Target, the YjcQ protein from Pelotomaculum: MSNEDKVLLAIFDESKKDSPNISQEITKEKLNMDLDEFNIALKKLSDLELIKGANIILSSGNIVAVFTKNISITDTGKEYVSKNLL

Starting design, a 77-residue minibinder: NNEEEFDFSDEEKEEILKKVAYVIYKAGIDNGFDDAEQLEELRKQGENGTAEEVIKAFDKYGINPKAAIKFYLELVQ

Modelled complex:
Amino acid sequence: MSNEDKVLLAIFDESKKDSPNISQEITKEKLNMDLDEFNIALKKLSDLELIKGANIILSSGNIVAVFTKNISITDTGKEYVSKNLL
Amino acid sequence: NNEEEFDFSDEEKEEILKKVAYVIYKAGIDNGFDDAEQLEELRKQGENGTAEEVIKAFDKYGINPKAAIKFYLELVQ
Repeated sequence: MSNEDKVLLAIFDESKKDSPNISQEITKEKLNMDLDEFNIALKKLSDLELIKGANIILSSGNIVAVFTKNISITDTGKEYVSKNLL
Repeated sequence: NNEEEFDFSDEEKEEILKKVAYVIYKAGIDNGFDDAEQLEELRKQGENGTAEEVIKAFDKYGINPKAAIKFYLELVQ
């Protein structure tokens, strides 16, 4: 299971809760990833439009920051989870 | 190990980290990011934070310190 698949599944599972808090619950620590793995996964998900609202600062091809407060899964992301990850 | 130690004191490293936090805050504002609480914390840490507080904020908000310092150094040159 790729890192981006793990992150997307975690976001999907959190989105189903009564009071979701993606930025608090979907963290590199809880997913046992290092920062680069986590941020690369989020950028891939964003580029594929499986999530939206990830605010990314890039510099010289490097991910400087990924702000996650406003992340949500898209309909395309839910479809991907249903077809590939469940 | 040697290049970093020879260039800067602990106080200078702290000031650089604070400036990095502020630059990331400014980049977020300039890009219209709506992560208001995270950006406001970066602004506060850039004004009054210790090095330890800034690093803790970086870790909390998914900021890569090496990439962030490089970003800052490229801006000031």

The site centres on the target's strands, where I57, V64, A65 and F67 offer a hydrophobic surface. Around it lie polar residues such as N55, S59, S60 and N70, along with helices bearing K28, E29, D36 and N39. The binder meets this surface with four helices and their connecting loops. Every structure here is computed, and every verdict on binding comes from assessing those modelled interfaces, with nothing measured. Mutations always refer to the binder.

## Round 1: F33N

What happens when F33N puts a small amide in the loop after the binder's first helix?

Result: The variant is expected to be a much weaker binder. The F33 ring lies against the target's N55, I56, I57 and F67, while asparagine reaches only F67. Binder D35 also loses its hold on target N55 and F67, and binder I24 leaves target V64. The ring probably anchors this whole region.

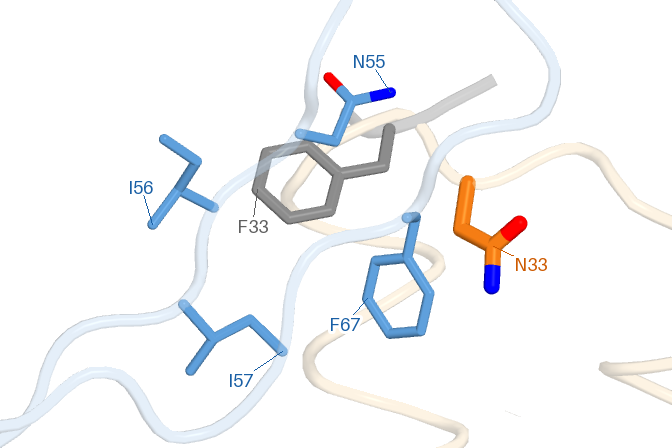
F33N beside target N55, I56, I57 and F67, with the old side chain in gray, the new one in orange and the target's residues in blue. Throughout, dashed lines are the polar contacts of just the one model drawn; the text goes by what most predictions agree on, which may be fewer bonds.

## Round 2: Q38F, Y61K, F71M

How does the starting design take Q38F, Y61K and F71M, in helices 2, 3 and 4?

Result: Together they are expected to reduce affinity sharply. Originally, binder Q38 rests against target F67 and K69, Y61 grazes target V66 and F67, and F71 covers target S59 and V64. The variant cannot be placed reliably on the target. Losing aromatic rings beside hydrophobic residues may hurt, but no single mutation can be blamed.

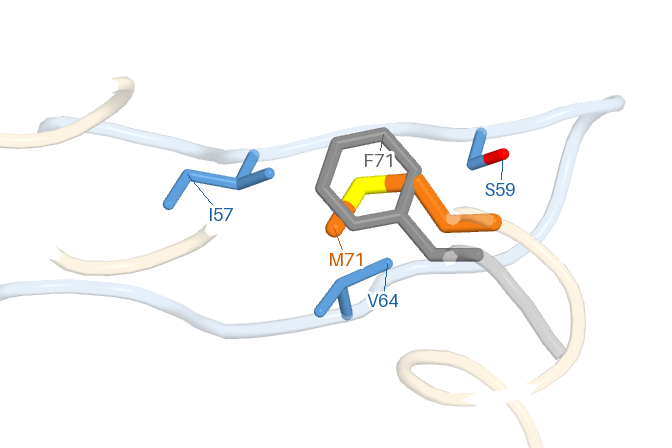
F71M with target I57, S59 and V64.

## Round 3: N64D

Does a negative charge matter in the loop before helix 4, as introduced by N64D?

Result: Expected affinity is about the same, and the mutation is not kept. Binder N64 hydrogen-bonds to target D36, and aspartate replaces that bond with an encounter between like charges. The backbone hydrogen bond to target V64 survives, which suggests it may matter more than the side-chain bond.

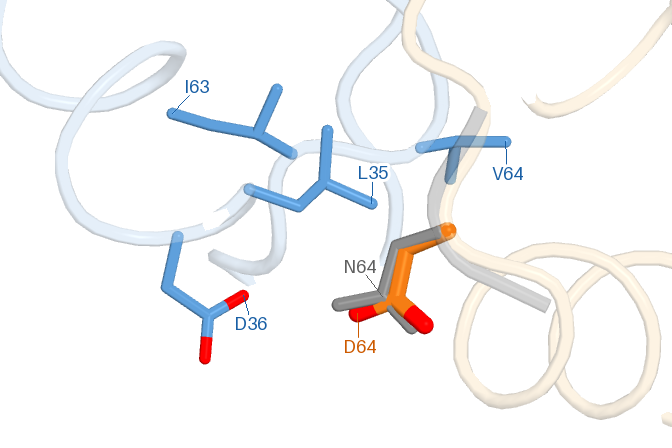
N64D with target L35, D36, I63 and V64.

## Round 4: E37I, L42A, N64S

What comes of combining E37I and L42A in helix 2 with N64S in the loop?

Result: A far weaker binder is expected. In the starting design, E37 only brushes target K69, L42 leans on target F67, and N64 bonds to target D36 and V64. The variant's binding position is too uncertain to read new contacts from. Shortening the leucine could expose F67, though its effect is not separated from the others.

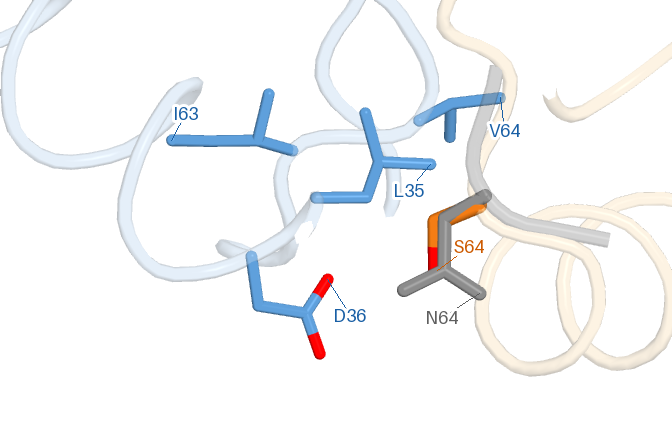
N64S with target L35, D36, I63 and V64.

## Round 5: L39A

What does L39A do on its own in helix 2?

Result: This mutation is expected to reduce affinity greatly. L39 is one of the binder side chains surrounding target F67, and with alanine there the model finds no dependable arrangement of the complex. A methyl group is probably too short to cover the ring or support the neighbouring binder residues.

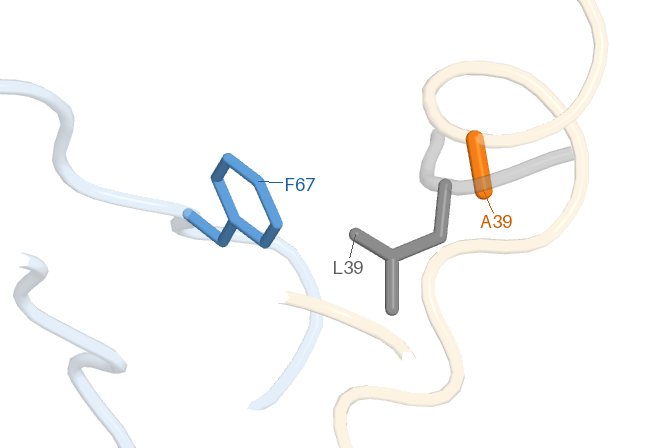
L39A with target F67.

## Round 6: I24W

How does helix 1 respond to the larger side chain of I24W?

Result: The design is expected to be a much weaker binder. Binder I24 sits against target V64, whereas the tryptophan variant has no convincing docked position. Both side chains are hydrophobic, so the likely problem is fitting a broad, rigid ring into the space an isoleucine occupied.

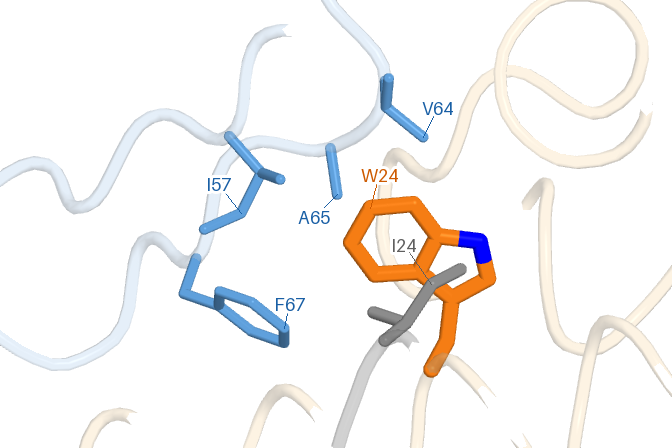
I24W with target I57, V64, A65 and F67.

## Round 7: D35S

What if D35S swaps an acid for a hydroxyl just before helix 2?

Result: A large drop in affinity is expected. Binder D35 hydrogen-bonds to target N55 and touches target F67. With serine, it is unclear how the binder would sit. Serine can form hydrogen bonds too, but it may lack the reach or charge that this spot needs.

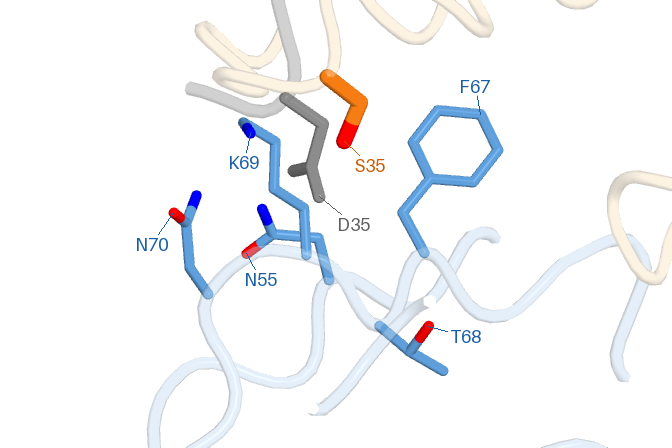
D35S with target N55, F67, T68, K69 and N70.

## Round 8: D35W, N64M, F71Q

How do the loop mutations D35W and N64M fare alongside F71Q in helix 4?

Result: The combination is expected to be a far weaker binder. It removes the binder side chains that hydrogen-bond to target N55 and D36, and puts a polar amide where F71 covered target V64. No trustworthy complex emerges. Each change is a plausible chemical mismatch, but their shares are unknown.

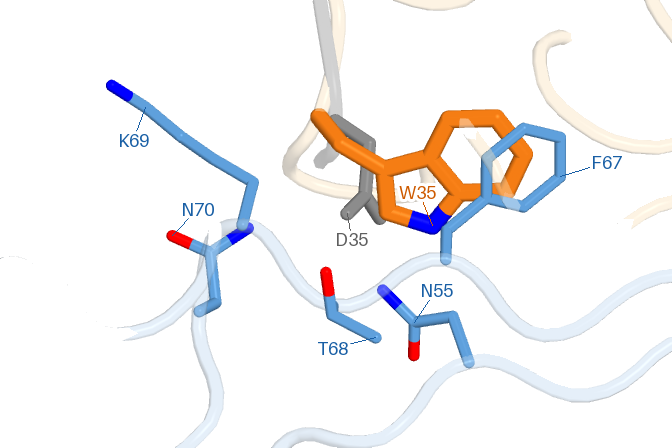
D35W with target N55, F67, T68, K69 and N70, the variant laid onto the earlier design's pose.

## Round 9: G28W, E37Y, D59W

What is the effect of adding aromatic rings to helices 1, 2 and 3 with G28W, E37Y and D59W?

Result: Affinity is expected to fall steeply. Beforehand, binder G28 and E37 make only glancing contact with target I57 and K69 respectively, while D59 forms a salt bridge with target K28, close to the like-charged E29. The variant's placement is unresolved. Crowding and the missing salt bridge could both contribute.

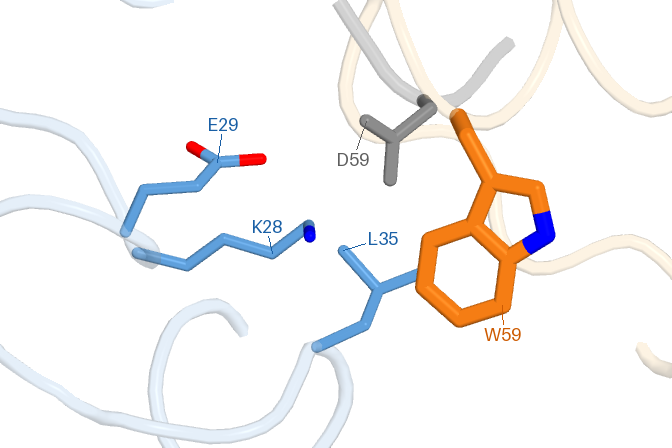
D59W with target K28, E29 and L35.

## Round 10: G62N

What follows when G62N adds a side chain to the loop after helix 3?

Result: The variant is expected to be a much stronger binder, and it becomes the best design so far. Glycine offers only a backbone hydrogen bond to target N39. Asparagine keeps that bond, nestles against target F38 and V66, and bonds to the V66 backbone through both its side chain and its own backbone.

Elsewhere, binder D34 and D35 gain contacts with target N70, and binder D59 adds a backbone hydrogen bond to target K28. A small amide seems well suited to filling this gap while pairing with the target's strand.

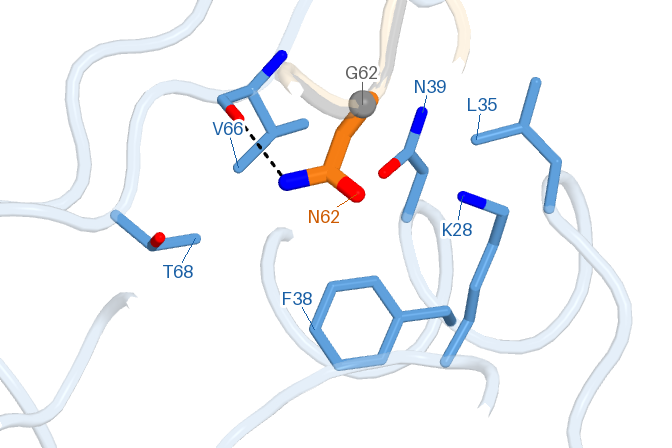
G62N with target K28, L35, F38, N39, V66 and T68.

## Round 11: I63M

With G62N in place, what does I63M do next door?

Result: It is expected to reduce affinity substantially. Methionine touches target A65 just as isoleucine does, and binder A27 and Y61 gain contacts with target I57 and V66 respectively. However, binder D34 loosens its grip on target N70, and D59 loses its backbone bond to target K28. The longer, unbranched side chain may shift how the binder sits.

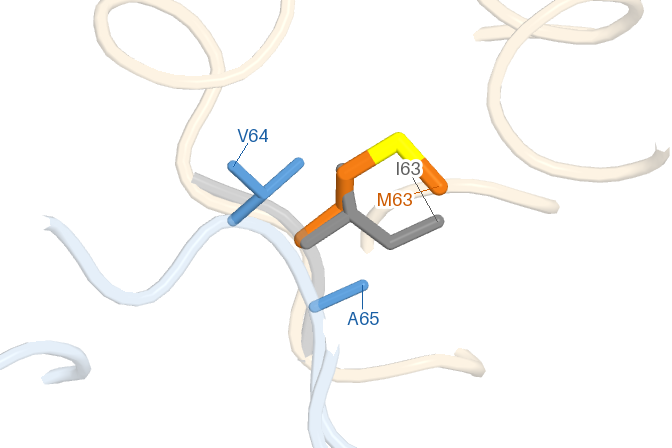
I63M with target V64 and A65.

## Round 12: A27S

Does adding a hydroxyl to helix 1 with A27S make a difference?

Result: Affinity is expected to be essentially unchanged, so the best design so far keeps alanine. Either residue makes only faint contact with target I57. The hydroxyl finds no partner on the target, but appears small enough to be tolerated.

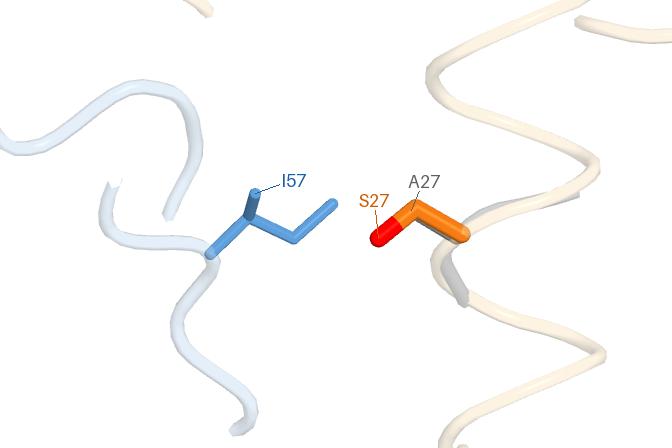
A27S with target I57.

## Round 13: F33L, N62T, K70R

How do F33L and N62T in the loops combine with K70R in helix 4?

Result: Relative to the best design so far, a much weaker binder is expected. Leucine at 33 retains target F67 but gives up N55, I56 and I57. Threonine at 62 still meets target F38 and N39 and bonds to the V66 backbone, yet loses the packing and backbone pairing with V66. Arginine drops the faint contact between binder K70 and target N62. The losses at 33 echo round 1, although the mutations cannot be judged separately.

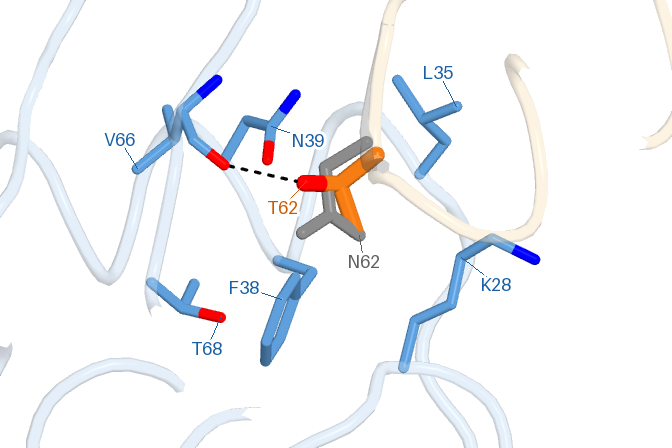
N62T with target K28, L35, F38, N39, V66 and T68.

## Round 14: D34Y, Q38V, N64V

What happens when D34Y, Q38V and N64V make the loops and helix 2 more hydrophobic?

Result: These mutations are expected to cut affinity severely. Binder D34 hydrogen-bonds to target N55 and N70, while tyrosine makes no lasting contact. Valine at 38 keeps target F67, and valine at 64 keeps target L35 and the V64 backbone bond but cannot bond to D36. Binder D35 also loses its bond to target N55. The disrupted polar network is a plausible cause, though no mutation is isolated.

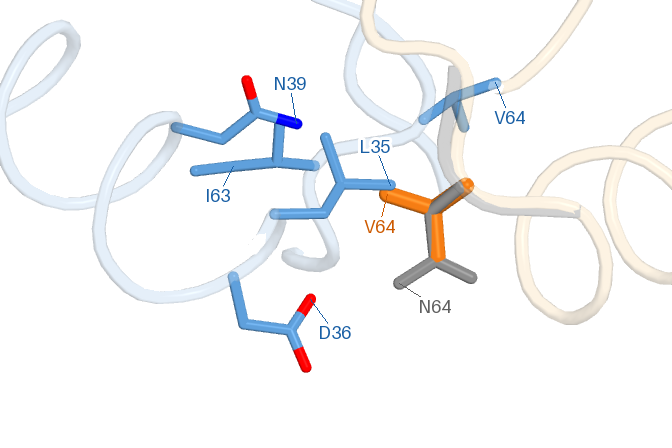
N64V with target L35, D36, N39, I63 and V64.

## Round 15: A68V

What does a little extra bulk do in helix 4, through A68V?

Result: The variant is expected to be a far weaker binder. Alanine just reaches target V64, yet the larger valine has no consistent target contact. Binder N62 loses its backbone pairing with target V66, and D34 loses some of its hold on target N70. The effect looks indirect, perhaps arising from strain in the binder's own packing.

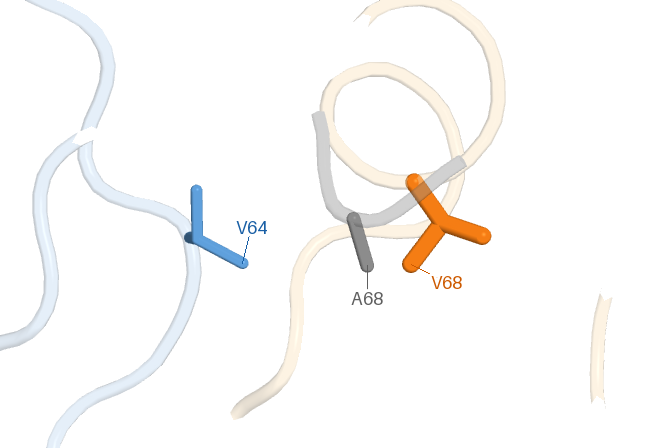
A68V with target V64.

## Round 16: F33I

How does a branched aliphatic side chain perform in the first loop, with F33I?

Result: Here the expectation is a large loss of affinity. Isoleucine touches target N55 but misses I56, I57 and F67. The backbone bonds from binder D34 to target N70 and from binder N62 to target V66 also disappear. Taken with the asparagine and leucine variants, this suggests that the position needs the breadth of a ring, beyond simple hydrophobicity.

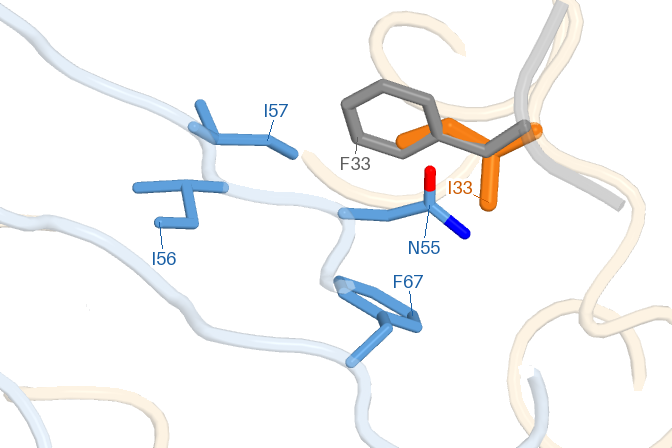
F33I with target N55, I56, I57 and F67.

## Round 17: L42S

What happens when L42S makes this helix 2 position small and polar?

Result: The design is expected to be a considerably weaker binder. Leucine rests on target F67, and serine no longer engages the target. Binder A36 picks up a contact with F67, among other shifts, but D34 loses bonds to target N55 and N70. As the earlier variant containing L42A hinted, a substantial hydrophobic side chain seems important here.

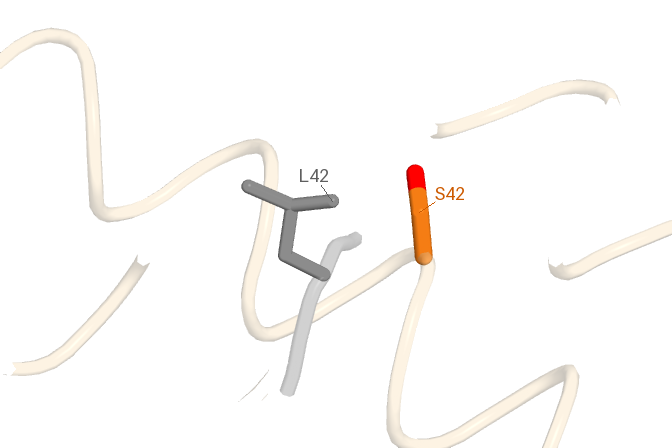
L42S, with the old binder laid onto the new pose and no target residue close enough to be drawn.

## Round 18: I24V, I29E, I63V

What is the outcome of I24V and I29E in helix 1, together with I63V in the loop?

Result: The set is expected to enhance affinity, and all three mutations are kept. Valine at 24 trades firm contact with target V64 for light touches on I57, V64, A65 and F67. Position 29 stays clear of the target, and valine at 63 still meets target A65.

Binder A27 now settles against target I57, while binder D35 loses its bond to target N70 and binder N62 its packing against target V66. Smaller side chains might let the surfaces fit more closely, but the contacts do not clearly explain the gain or credit any one mutation.

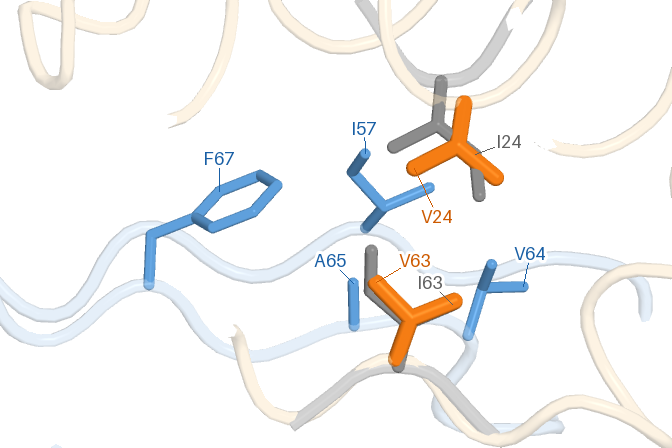
I24V and I63V with target I57, V64, A65 and F67.

## What this target wants

The best design overall carries I24V, I29E, G62N and I63V. It has a confidently modelled interface and is expected to be a much stronger binder than the starting design.

Final sequence: NNEEEFDFSDEEKEEILKKVAYVVYKAGEDNGFDDAEQLEELRKQGENGTAEEVIKAFDKYNVNPKAAIKFYLELVQ

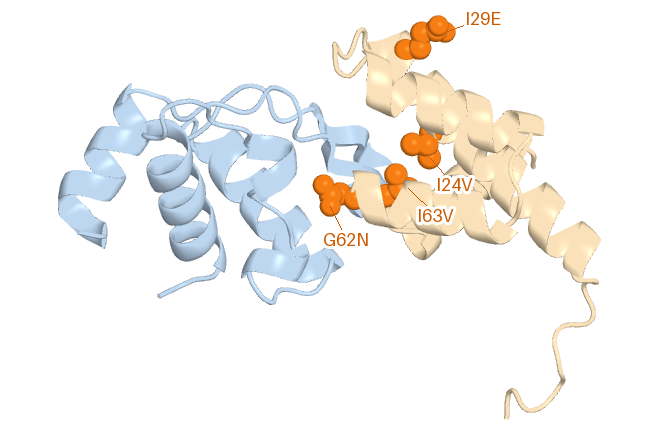
The whole final complex, with the target in pale blue, the binder in pale orange and the side chains that differ from the start as orange spheres.

The predictions favor a hydrophobic enclosure around target F67, built from the binder's F33 ring and the full-length leucines L39 and L42. F33 also spans target N55 to I57. Binder A67 and F71 cover target V64, though neither was tested alone.

Around that core, the predictions favor short polar side chains that reach specific partners. The clearest case is binder N62, which bonds to the backbone of target V66. Binder D34 and D35 engage the region around target N55 and N70, and D59 pairs with target K28, although only D35 was changed on its own. Binder position 64 accepts asparagine or aspartate, with its backbone bond to target V64 intact.

Elsewhere, compact residues fare best in the models: valine or isoleucine at binder positions 24 and 63, alanine or serine at 27, and alanine at 68. The changes to avoid are tryptophan at 24, methionine at 63, valine at 68, serine at 35, and any trimming of the hydrophobic side chains around target F67.